# Fitting a nanobody to a mixed polar and nonpolar site on GlcG

How does a binder cover a surface where charged and oily groups lie side by side? This site on the GlcG protein spreads acidic, basic and nonpolar side chains across helices, strands and loops. Burying the nonpolar ones releases water favorably, but any charge buried with them needs a new partner. Nothing here is measured: every structure and outcome comes from prediction.

The target sequence: MILTDELCDKLCAAAKEKSREIGIDISFAISDENGLPRVYRRYGEALVLSITLVPGKAYTAAVTQCKTKDVAEAAAEGASLMAIQTNDPRITLVAGGYPLFADGKIAGGIGVGGGSEAQDCEIAEYVVSVFNEAIK

The starting binder, a 119-residue nanobody: QVQLQESGGGLVQAGGSLRLSCAASGTFSNIASMGWYRQAPGKQREWVAGISYSGDTEYADFVKGRFTISRDNAKNTVFLQMNSLKPEDTAVYYCNRELSKYDVDAGPWGKGTQVTVSS

Predicted starting complex, target first:
Amino acid sequence: MILTDELCDKLCAAAKEKSREIGIDISFAISDENGLPRVYRRYGEALVLSITLVPGKAYTAAVTQCKTKDVAEAAAEGASLMAIQTNDPRITLVAGGYPLFADGKIAGGIGVGGGSEAQDCEIAEYVVSVFNEAIK
Amino acid sequence: QVQLQESGGGLVQAGGSLRLSCAASGTFSNIASMGWYRQAPGKQREWVAGISYSGDTEYADFVKGRFTISRDNAKNTVFLQMNSLKPEDTAVYYCNRELSKYDVDAGPWGKGTQVTVSS
Repeated sequence: MILTDELCDKLCAAAKEKSREIGIDISFAISDENGLPRVYRRYGEALVLSITLVPGKAYTAAVTQCKTKDVAEAAAEGASLMAIQTNDPRITLVAGGYPLFADGKIAGGIGVGGGSEAQDCEIAEYVVSVFNEAIK
Repeated sequence: QVQLQESGGGLVQAGGSLRLSCAASGTFSNIASMGWYRQAPGKQREWVAGISYSGDTEYADFVKGRFTISRDNAKNTVFLQMNSLKPEDTAVYYCNRELSKYDVDAGPWGKGTQVTVSS
């Protein structure tokens, strides 16, 4: 198992560090490679809606192996995944979800929420970089 | 899972042009954001350009309007049109799915395609 408790703690710390640098409160979630929850952490006064959205972002990224932004584009009206939320209501079509890969294989997914789309993605991309460095 | 094959490289004089191609296959490769990366000898791999499923593009600052990324979703193929090439563009060019424009550590990587620009 690549997503050890220690690595999950490190990813949480990275998300918190980056959110403090930006000056916002966030929620952060990690799912394993099967979409099972590993971590949910609400920092400070992060937006209440993120309690449901952020775990969904982590889940979606893990099981689709795509950024939630990419899934959302493919689920637009007339696009191939338009009905995907009817099939699985846990699928979250909001940016801020990112898959984690080790040696080209899915290792899990993360989700960040509480700021603007750009802020959520900036934090998530930083966390991905910390993951990639840690598994070297 | 995702398989990547780059082609279209070669030797060209400064100021010349090349068009790179990337054939992608594998699960969800057709909806993923895709990017071009390059690695010169002795240097770290660096991001060059990215393109989303819907066709939104982004470029590294050093491109300065010289390169154009595009994709054909029906053929699951990504292209990099490279114009006004300079000797410093000499590198092996790779395509891959793009998670972050500055995260160059995640694999898998194909063999790449060599671009050599002579002065």

Numbering is sequential along each chain and follows no antibody scheme. All replacements are in the binder, in its three binding loops, CDR1 to CDR3. Each variant is built on and compared with the reference, the best design so far.

## 1. Ser33Leu/Tyr53Thr/Ser100Asn

Ser33 in CDR1 hydrogen-bonds to the target's Asp70 through backbone and side chain. Tyr53 in CDR2 rests against target Glu73 and Ala74, and Ser100 in CDR3 against target Glu125. For this variant, the predicted affinity declines sharply. No reliable complex emerges, so new contacts cannot be read. Leucine cannot replace serine's hydroxyl, but the three replacements cannot be judged separately. The starting design remains the reference.

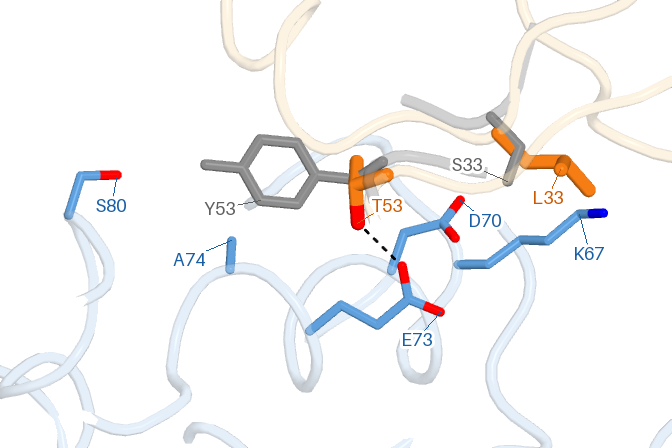
Ser33Leu and Tyr53Thr near target Asp70, Glu73 and Ala74, with old side chains gray, new ones orange and target residues blue. These views use one predicted model apiece and draw its polar contacts as dashes; a bond that most other predictions lack is treated as absent in the text.

## 2. Ile31Lys

Ile31 in CDR1 lies against the target's Cys66 and Ala74. Relative to the reference, Ile31Lys is predicted to bind far worse, and it is dropped. The model cannot place the binder with confidence. A likely cause is that lysine brings a charge into a nonpolar patch, where shedding its water is costly.

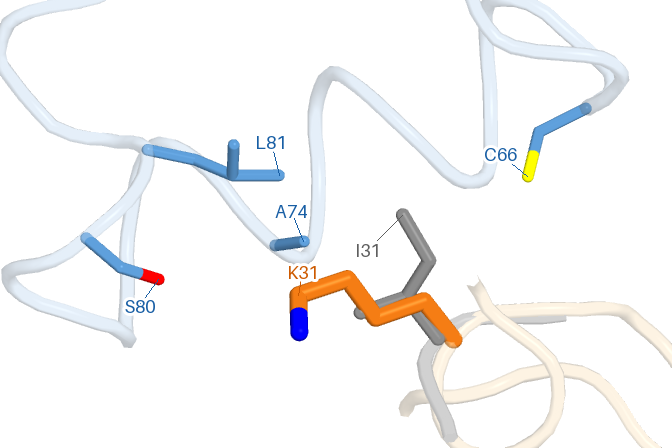
Ile31Lys beside target Cys66, Ala74 and Leu81.

## 3. Glu98Tyr

Glu98 in CDR3 makes a backbone hydrogen bond to the target's Lys67. The short version for Glu98Tyr: better predicted binding. Tyrosine keeps that bond and adds no contact, so the contacts do not explain the gain. Removing a negative charge may help against a site with several acidic residues. This variant becomes the reference.

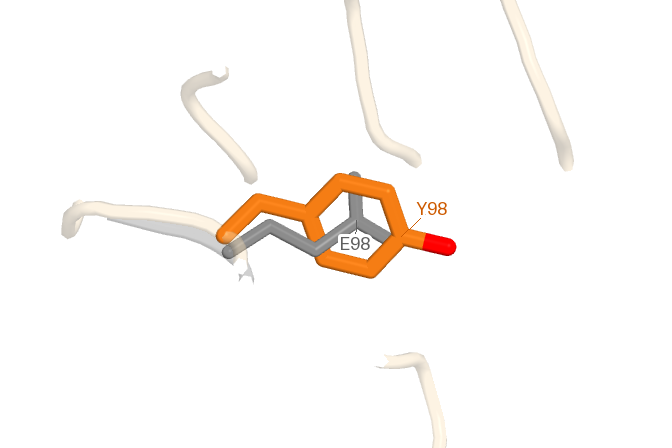
Glu98Tyr, with no target residue close enough to be drawn.

## 4. Arg97Trp

Arg97 in CDR3 leans on the target's Phe101, a strand residue. Predicted affinity after Arg97Trp stands below that of the reference. Tryptophan keeps the contact and hydrogen-bonds to the backbone of target Gln65, while binder Phe28 and Asp103 gain packing against target Leu81 and Asn132, respectively. These additions do not account for the decline; perhaps arginine's charge or flexibility matters more. Arg97 stays.

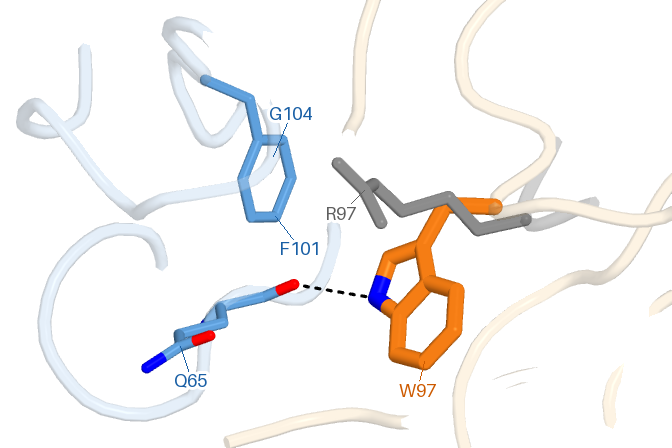
Arg97Trp near target Gln65, Phe101 and Gly104.

## 5. Phe28Tyr/Ser33Arg/Leu99Tyr

In CDR1, Phe28 covers the target's Thr64 and Cys66, and Ser33 bonds to target Asp70. Leu99 in CDR3 contacts target Lys67, Pro99 and Phe101, and its backbone hydrogen-bonds to that lysine. With these replacements, the modelled affinity falls steeply. No trustworthy binding arrangement is found. All three side chains grow, so crowding is plausible, though this variant cannot show where. The reference is unchanged.

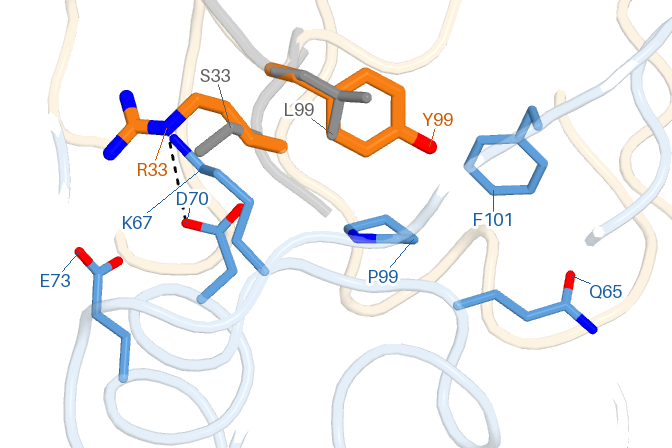
Ser33Arg and Leu99Tyr near target Lys67, Asp70, Pro99 and Phe101.

## 6. Ser54Ala

Ser54 in CDR2 hydrogen-bonds to the target's Glu73 through both backbone and hydroxyl. It would seem that Ser54Ala leaves predicted affinity about where it was. Alanine keeps the backbone bond and sits against the glutamate. The hydroxyl appears dispensable, perhaps because water can serve Glu73 just as well. With no clear gain, the reference keeps serine.

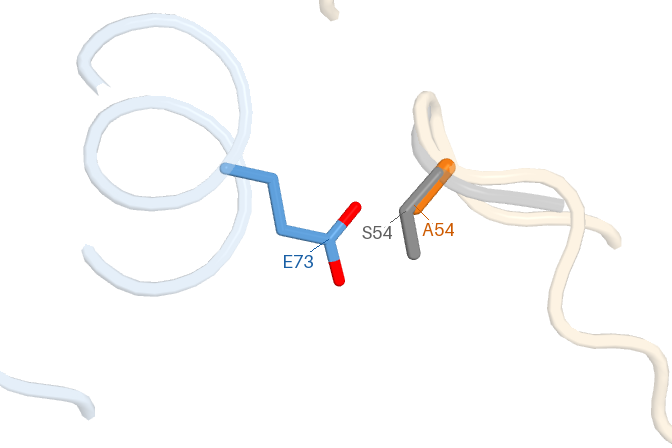
Ser54Ala next to target Glu73.

## 7. Ala106Ser

Ala106 in CDR3 has no stable contact with the target. For the Ala106Ser variant, the computed affinity improves. Serine now meets target Phe101, while binder Thr27 reaches target Gln65 and binder Asp105 settles against target Asn132. Since contacts appear in both CDR1 and CDR3, this small polar group may help seat the binder as a whole. The variant becomes the reference, carrying Glu98Tyr with it.

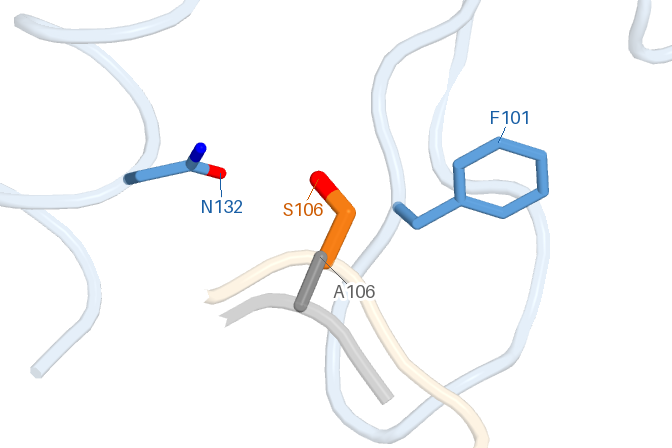
Ala106Ser near target Phe101 and Asn132.

## 8. Asp105Gln

Asp105 in CDR3 forms a salt bridge with the target's Lys136 and lies against target Asn132. Relative to the reference, Asp105Gln is predicted to bind worse. Glutamine loses both interactions and only grazes target Phe101. Binder Ser106 and Gly107 gain hydrogen bonds to the backbone of target Asp103 and Gly104, and binder Asp103 gains packing on target Asn132, but the Thr27 and Ser106 packing from variant 7 disappears. The rearrangement apparently cannot repay the lost charge pair, and Asp105 stays.

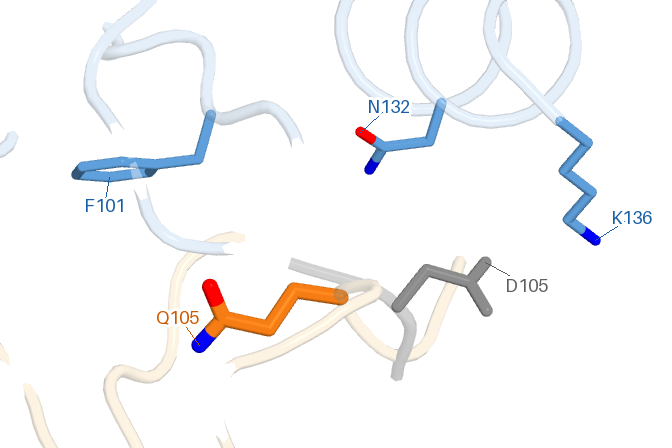
Asp105Gln among target Phe101, Asn132 and Lys136.

## 9. Ile31Phe

Ile31 still occupies the patch formed by the target's Cys66 and Ala74. The short version for Ile31Phe: worse predicted binding. The ring keeps both partners and reaches target Leu81, but binder Phe28 loses target Thr64 and Cys66, and binder Thr27 loses target Gln65. Phenylalanine seems to have suitable chemistry but too much bulk, displacing its CDR1 neighbors. Isoleucine is retained.

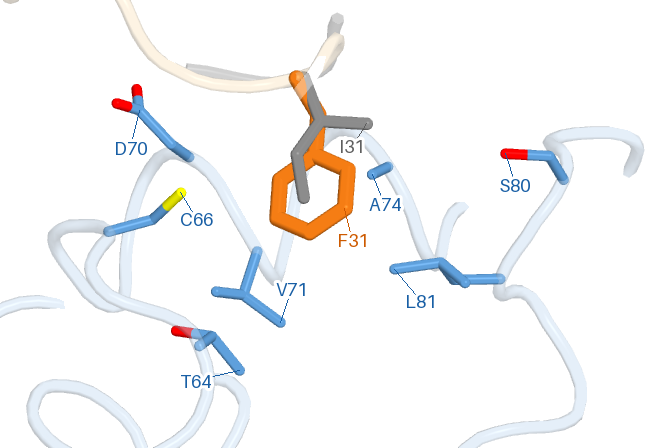
Ile31Phe surrounded by target Thr64, Cys66, Ala74 and Leu81.

## 10. Ala32Thr/Asp56Ser/Gly107Ser

Ala32 in CDR1 brushes the target's Cys66 and Asp70, and Gly107 in CDR3 brushes target Phe101 and Gly104. Asp56 in CDR2 holds its negative charge close to that of target Glu73. Predicted affinity after these replacements stands above that of the reference.

Thr32 remains marginal, Ser56 makes no lasting contact, and Ser107 hydrogen-bonds to the backbone of target Asp103 and Gly104. Binder Tyr53 gains a backbone bond to target Glu73, while binder Leu99 and Ser106 leave target Phe101. Relieved repulsion and new hydrogen bonds are both plausible causes, but no replacement is tested alone. All three enter the reference.

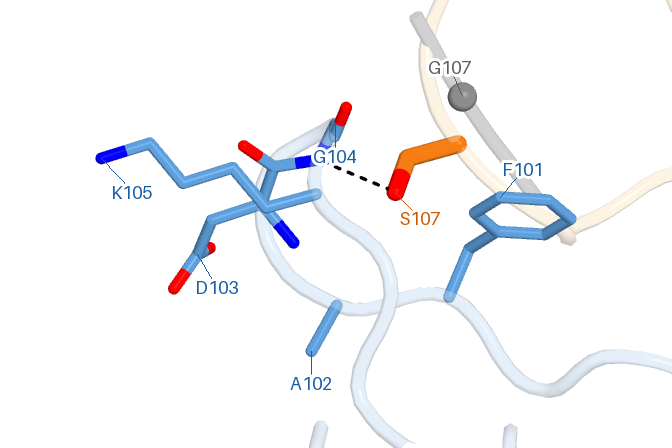
Gly107Ser beside target Phe101, Asp103 and Gly104.

## 11. Ser33Arg

Ser33 continues to hold the target's Asp70 through backbone and hydroxyl. With Ser33Arg, the expected affinity falls drastically, and the variant is discarded. The prediction settles on no dependable complex. Arginine might pair with aspartate in principle, but a backbone close enough to bond to Asp70 probably leaves little room for it. This replacement alone could account for the result of variant 5.

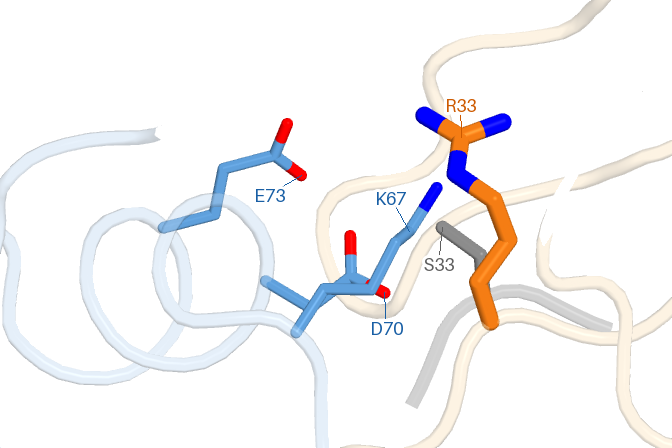
Ser33Arg near target Lys67, Asp70 and Glu73.

## 12. Asp105Gln

In the present reference, which includes Ser107, Asp105 still pairs with the target's Lys136 and touches target Asn132. It would seem that Asp105Gln leaves predicted affinity lower. Glutamine hardly reaches the lysine, and binder Ser107 loses its bond to the backbone of target Asp103. A decline in two different backgrounds strengthens the inference that the charge matters. Aspartate is kept.

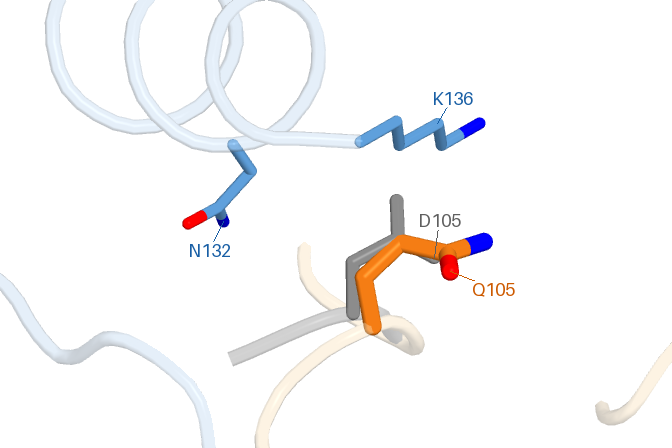
Asp105Gln with target Asn132 and Lys136.

## 13. Phe28Tyr

Phe28 in CDR1 lays its ring over the target's Thr64 and Cys66. For the Phe28Tyr variant, the predicted affinity holds roughly steady. Tyrosine keeps the same partners, so the ring presumably does the work and the hydroxyl is merely tolerated. This makes it an unlikely cause of the decline in variant 5. The reference keeps phenylalanine.

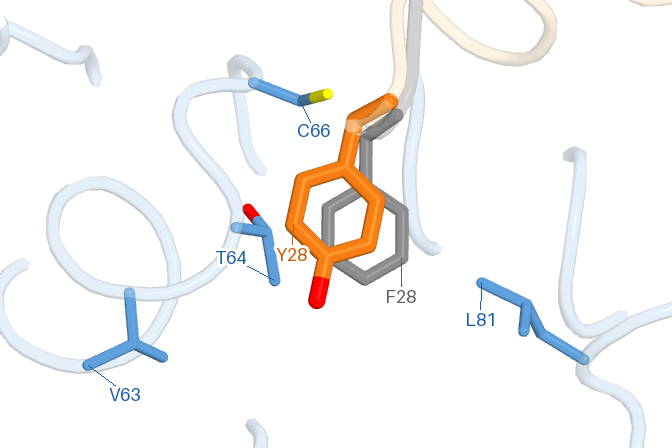
Phe28Tyr near target Val63, Thr64, Cys66 and Leu81.

## 14. Ser106Pro

In the current reference, Ser106 hydrogen-bonds to the target's Asn132, on a helix. Relative to that design, Ser106Pro is expected to bind worse. Proline makes no persistent contact, and binder Asp105 also leaves target Asn132. Like the original alanine, proline lacks a hydroxyl, and its ring also restricts the backbone; either could loosen this stretch of CDR3. Serine stays.

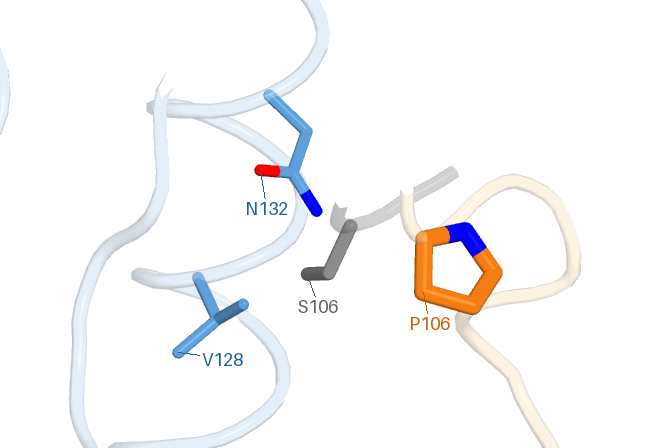
Ser106Pro near target Val128 and Asn132.

## 15. Tyr102Leu

Tyr102 in CDR3 makes only glancing contact with the target's Glu125. The short version for Tyr102Leu: worse modelled binding. Leucine skims target Glu125 and Tyr126, while binder Asp105 loses its contact with target Asn132. The tyrosine may support the shape of the loop, which would explain an effect beyond its own slight contact. It is retained.

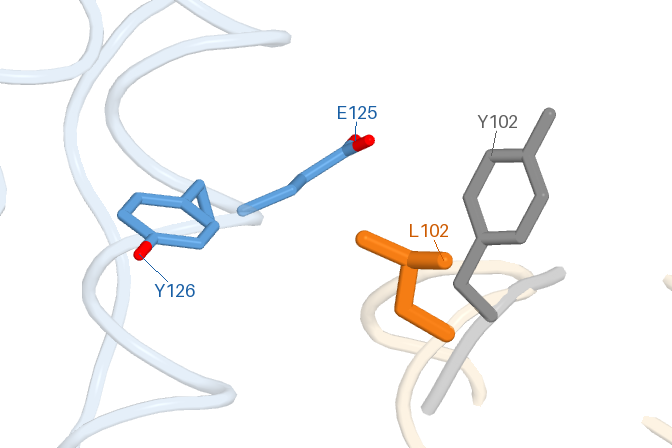
Tyr102Leu near target Glu125 and Tyr126.

## 16. Ile31Leu

Ile31 sits against the target's Cys66 and Ala74, as before. Computed affinity after Ile31Leu stands about level with that of the reference. Leucine keeps Ala74 and trades Cys66 for target Leu81. Taken with the lysine and phenylalanine variants, this suggests that the patch suits a medium-sized aliphatic side chain, with some freedom in branching. The reference keeps isoleucine.

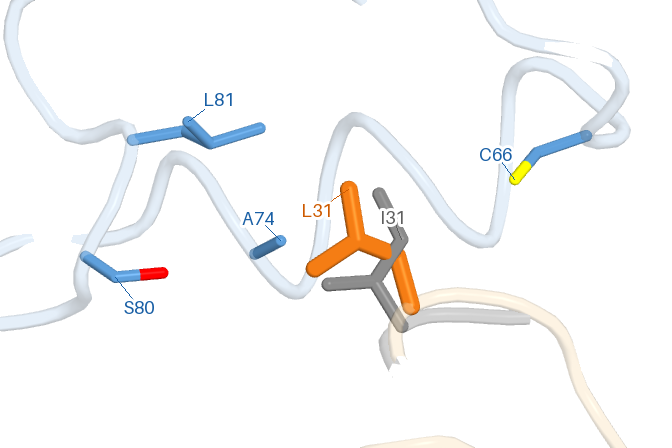
Ile31Leu beside target Cys66, Ala74 and Leu81.

## 17. Pro108Asn

Pro108 in CDR3 rests on the target's Gly104, in a loop. With Pro108Asn, the modelled affinity falls. Asparagine preserves that contact, but binder Asp105 and Ser106 both lose target Asn132, and binder Ser107 loses its bond to the backbone of target Gly104. Proline's rigidity probably holds the preceding residues in position, and it stays.

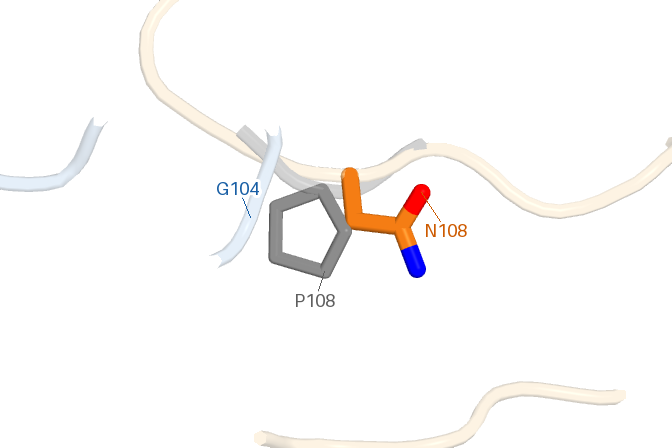
Pro108Asn against target Gly104.

## 18. Ser33Val

Ser33 offers both its backbone and its hydroxyl to the target's Asp70. It would seem that Ser33Val leaves predicted affinity far lower. No convincing complex is obtained. Valine is much smaller than arginine, yet it is branched and its side chain cannot donate a hydrogen bond. Together with the leucine and arginine variants, this suggests a need for a small side chain that can bond to the carboxylate. Serine is kept.

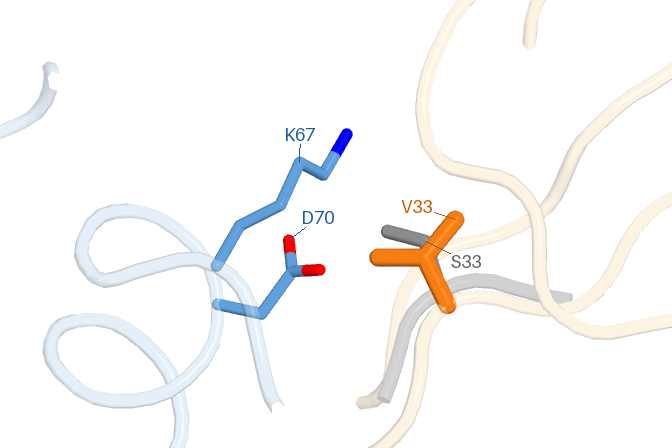
Ser33Val near target Lys67 and Asp70.

## What this target wants from a binder

The best design is variant 10, which carries Ala32Thr/Asp56Ser/Glu98Tyr/Ala106Ser/Gly107Ser. It is predicted to bind far better than the start, and its interface is modelled with confidence.

Its sequence: QVQLQESGGGLVQAGGSLRLSCAASGTFSNITSMGWYRQAPGKQREWVAGISYSGSTEYADFVKGRFTISRDNAKNTVFLQMNSLKPEDTAVYYCNRYLSKYDVDSSPWGKGTQVTVSS

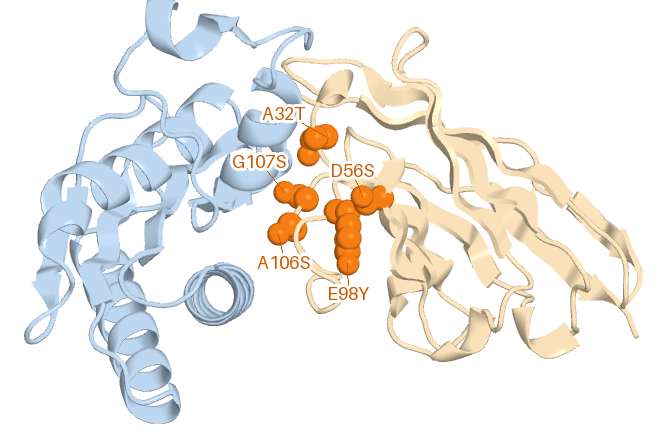
The final complex, with the target pale blue, the binder pale orange and the side chains that differ from the start as orange spheres.

In CDR1, the predictions favor serine at position 33 facing target Asp70, a medium aliphatic residue at 31 against target Ala74, and an aromatic ring at 28 over target Thr64 and Cys66. In CDR2, binder positions 52 to 54 hydrogen-bond to target Glu73, although the hydroxyl at 54 seems optional. A neutral residue at 56 is favored, though only as part of a combined change.

In CDR3, the predictions prefer arginine to tryptophan at 97, against target Phe101, and tyrosine to glutamate at 98, where the backbone joins that of Leu99 in holding target Lys67. They favor aspartate at 105 for target Lys136, serine at 106 for target Asn132 and, less certainly, serine at 107 for the target's loop backbone. Binder Tyr102 and Pro108 appear to keep these residues in place.

The predictions argue against bulky or nonpolar side chains at 33, a positive charge or large ring at 31, loss of the charge at 105, and proline at 106. They also discourage any replacement that adds a contact of its own while dislodging its neighbors.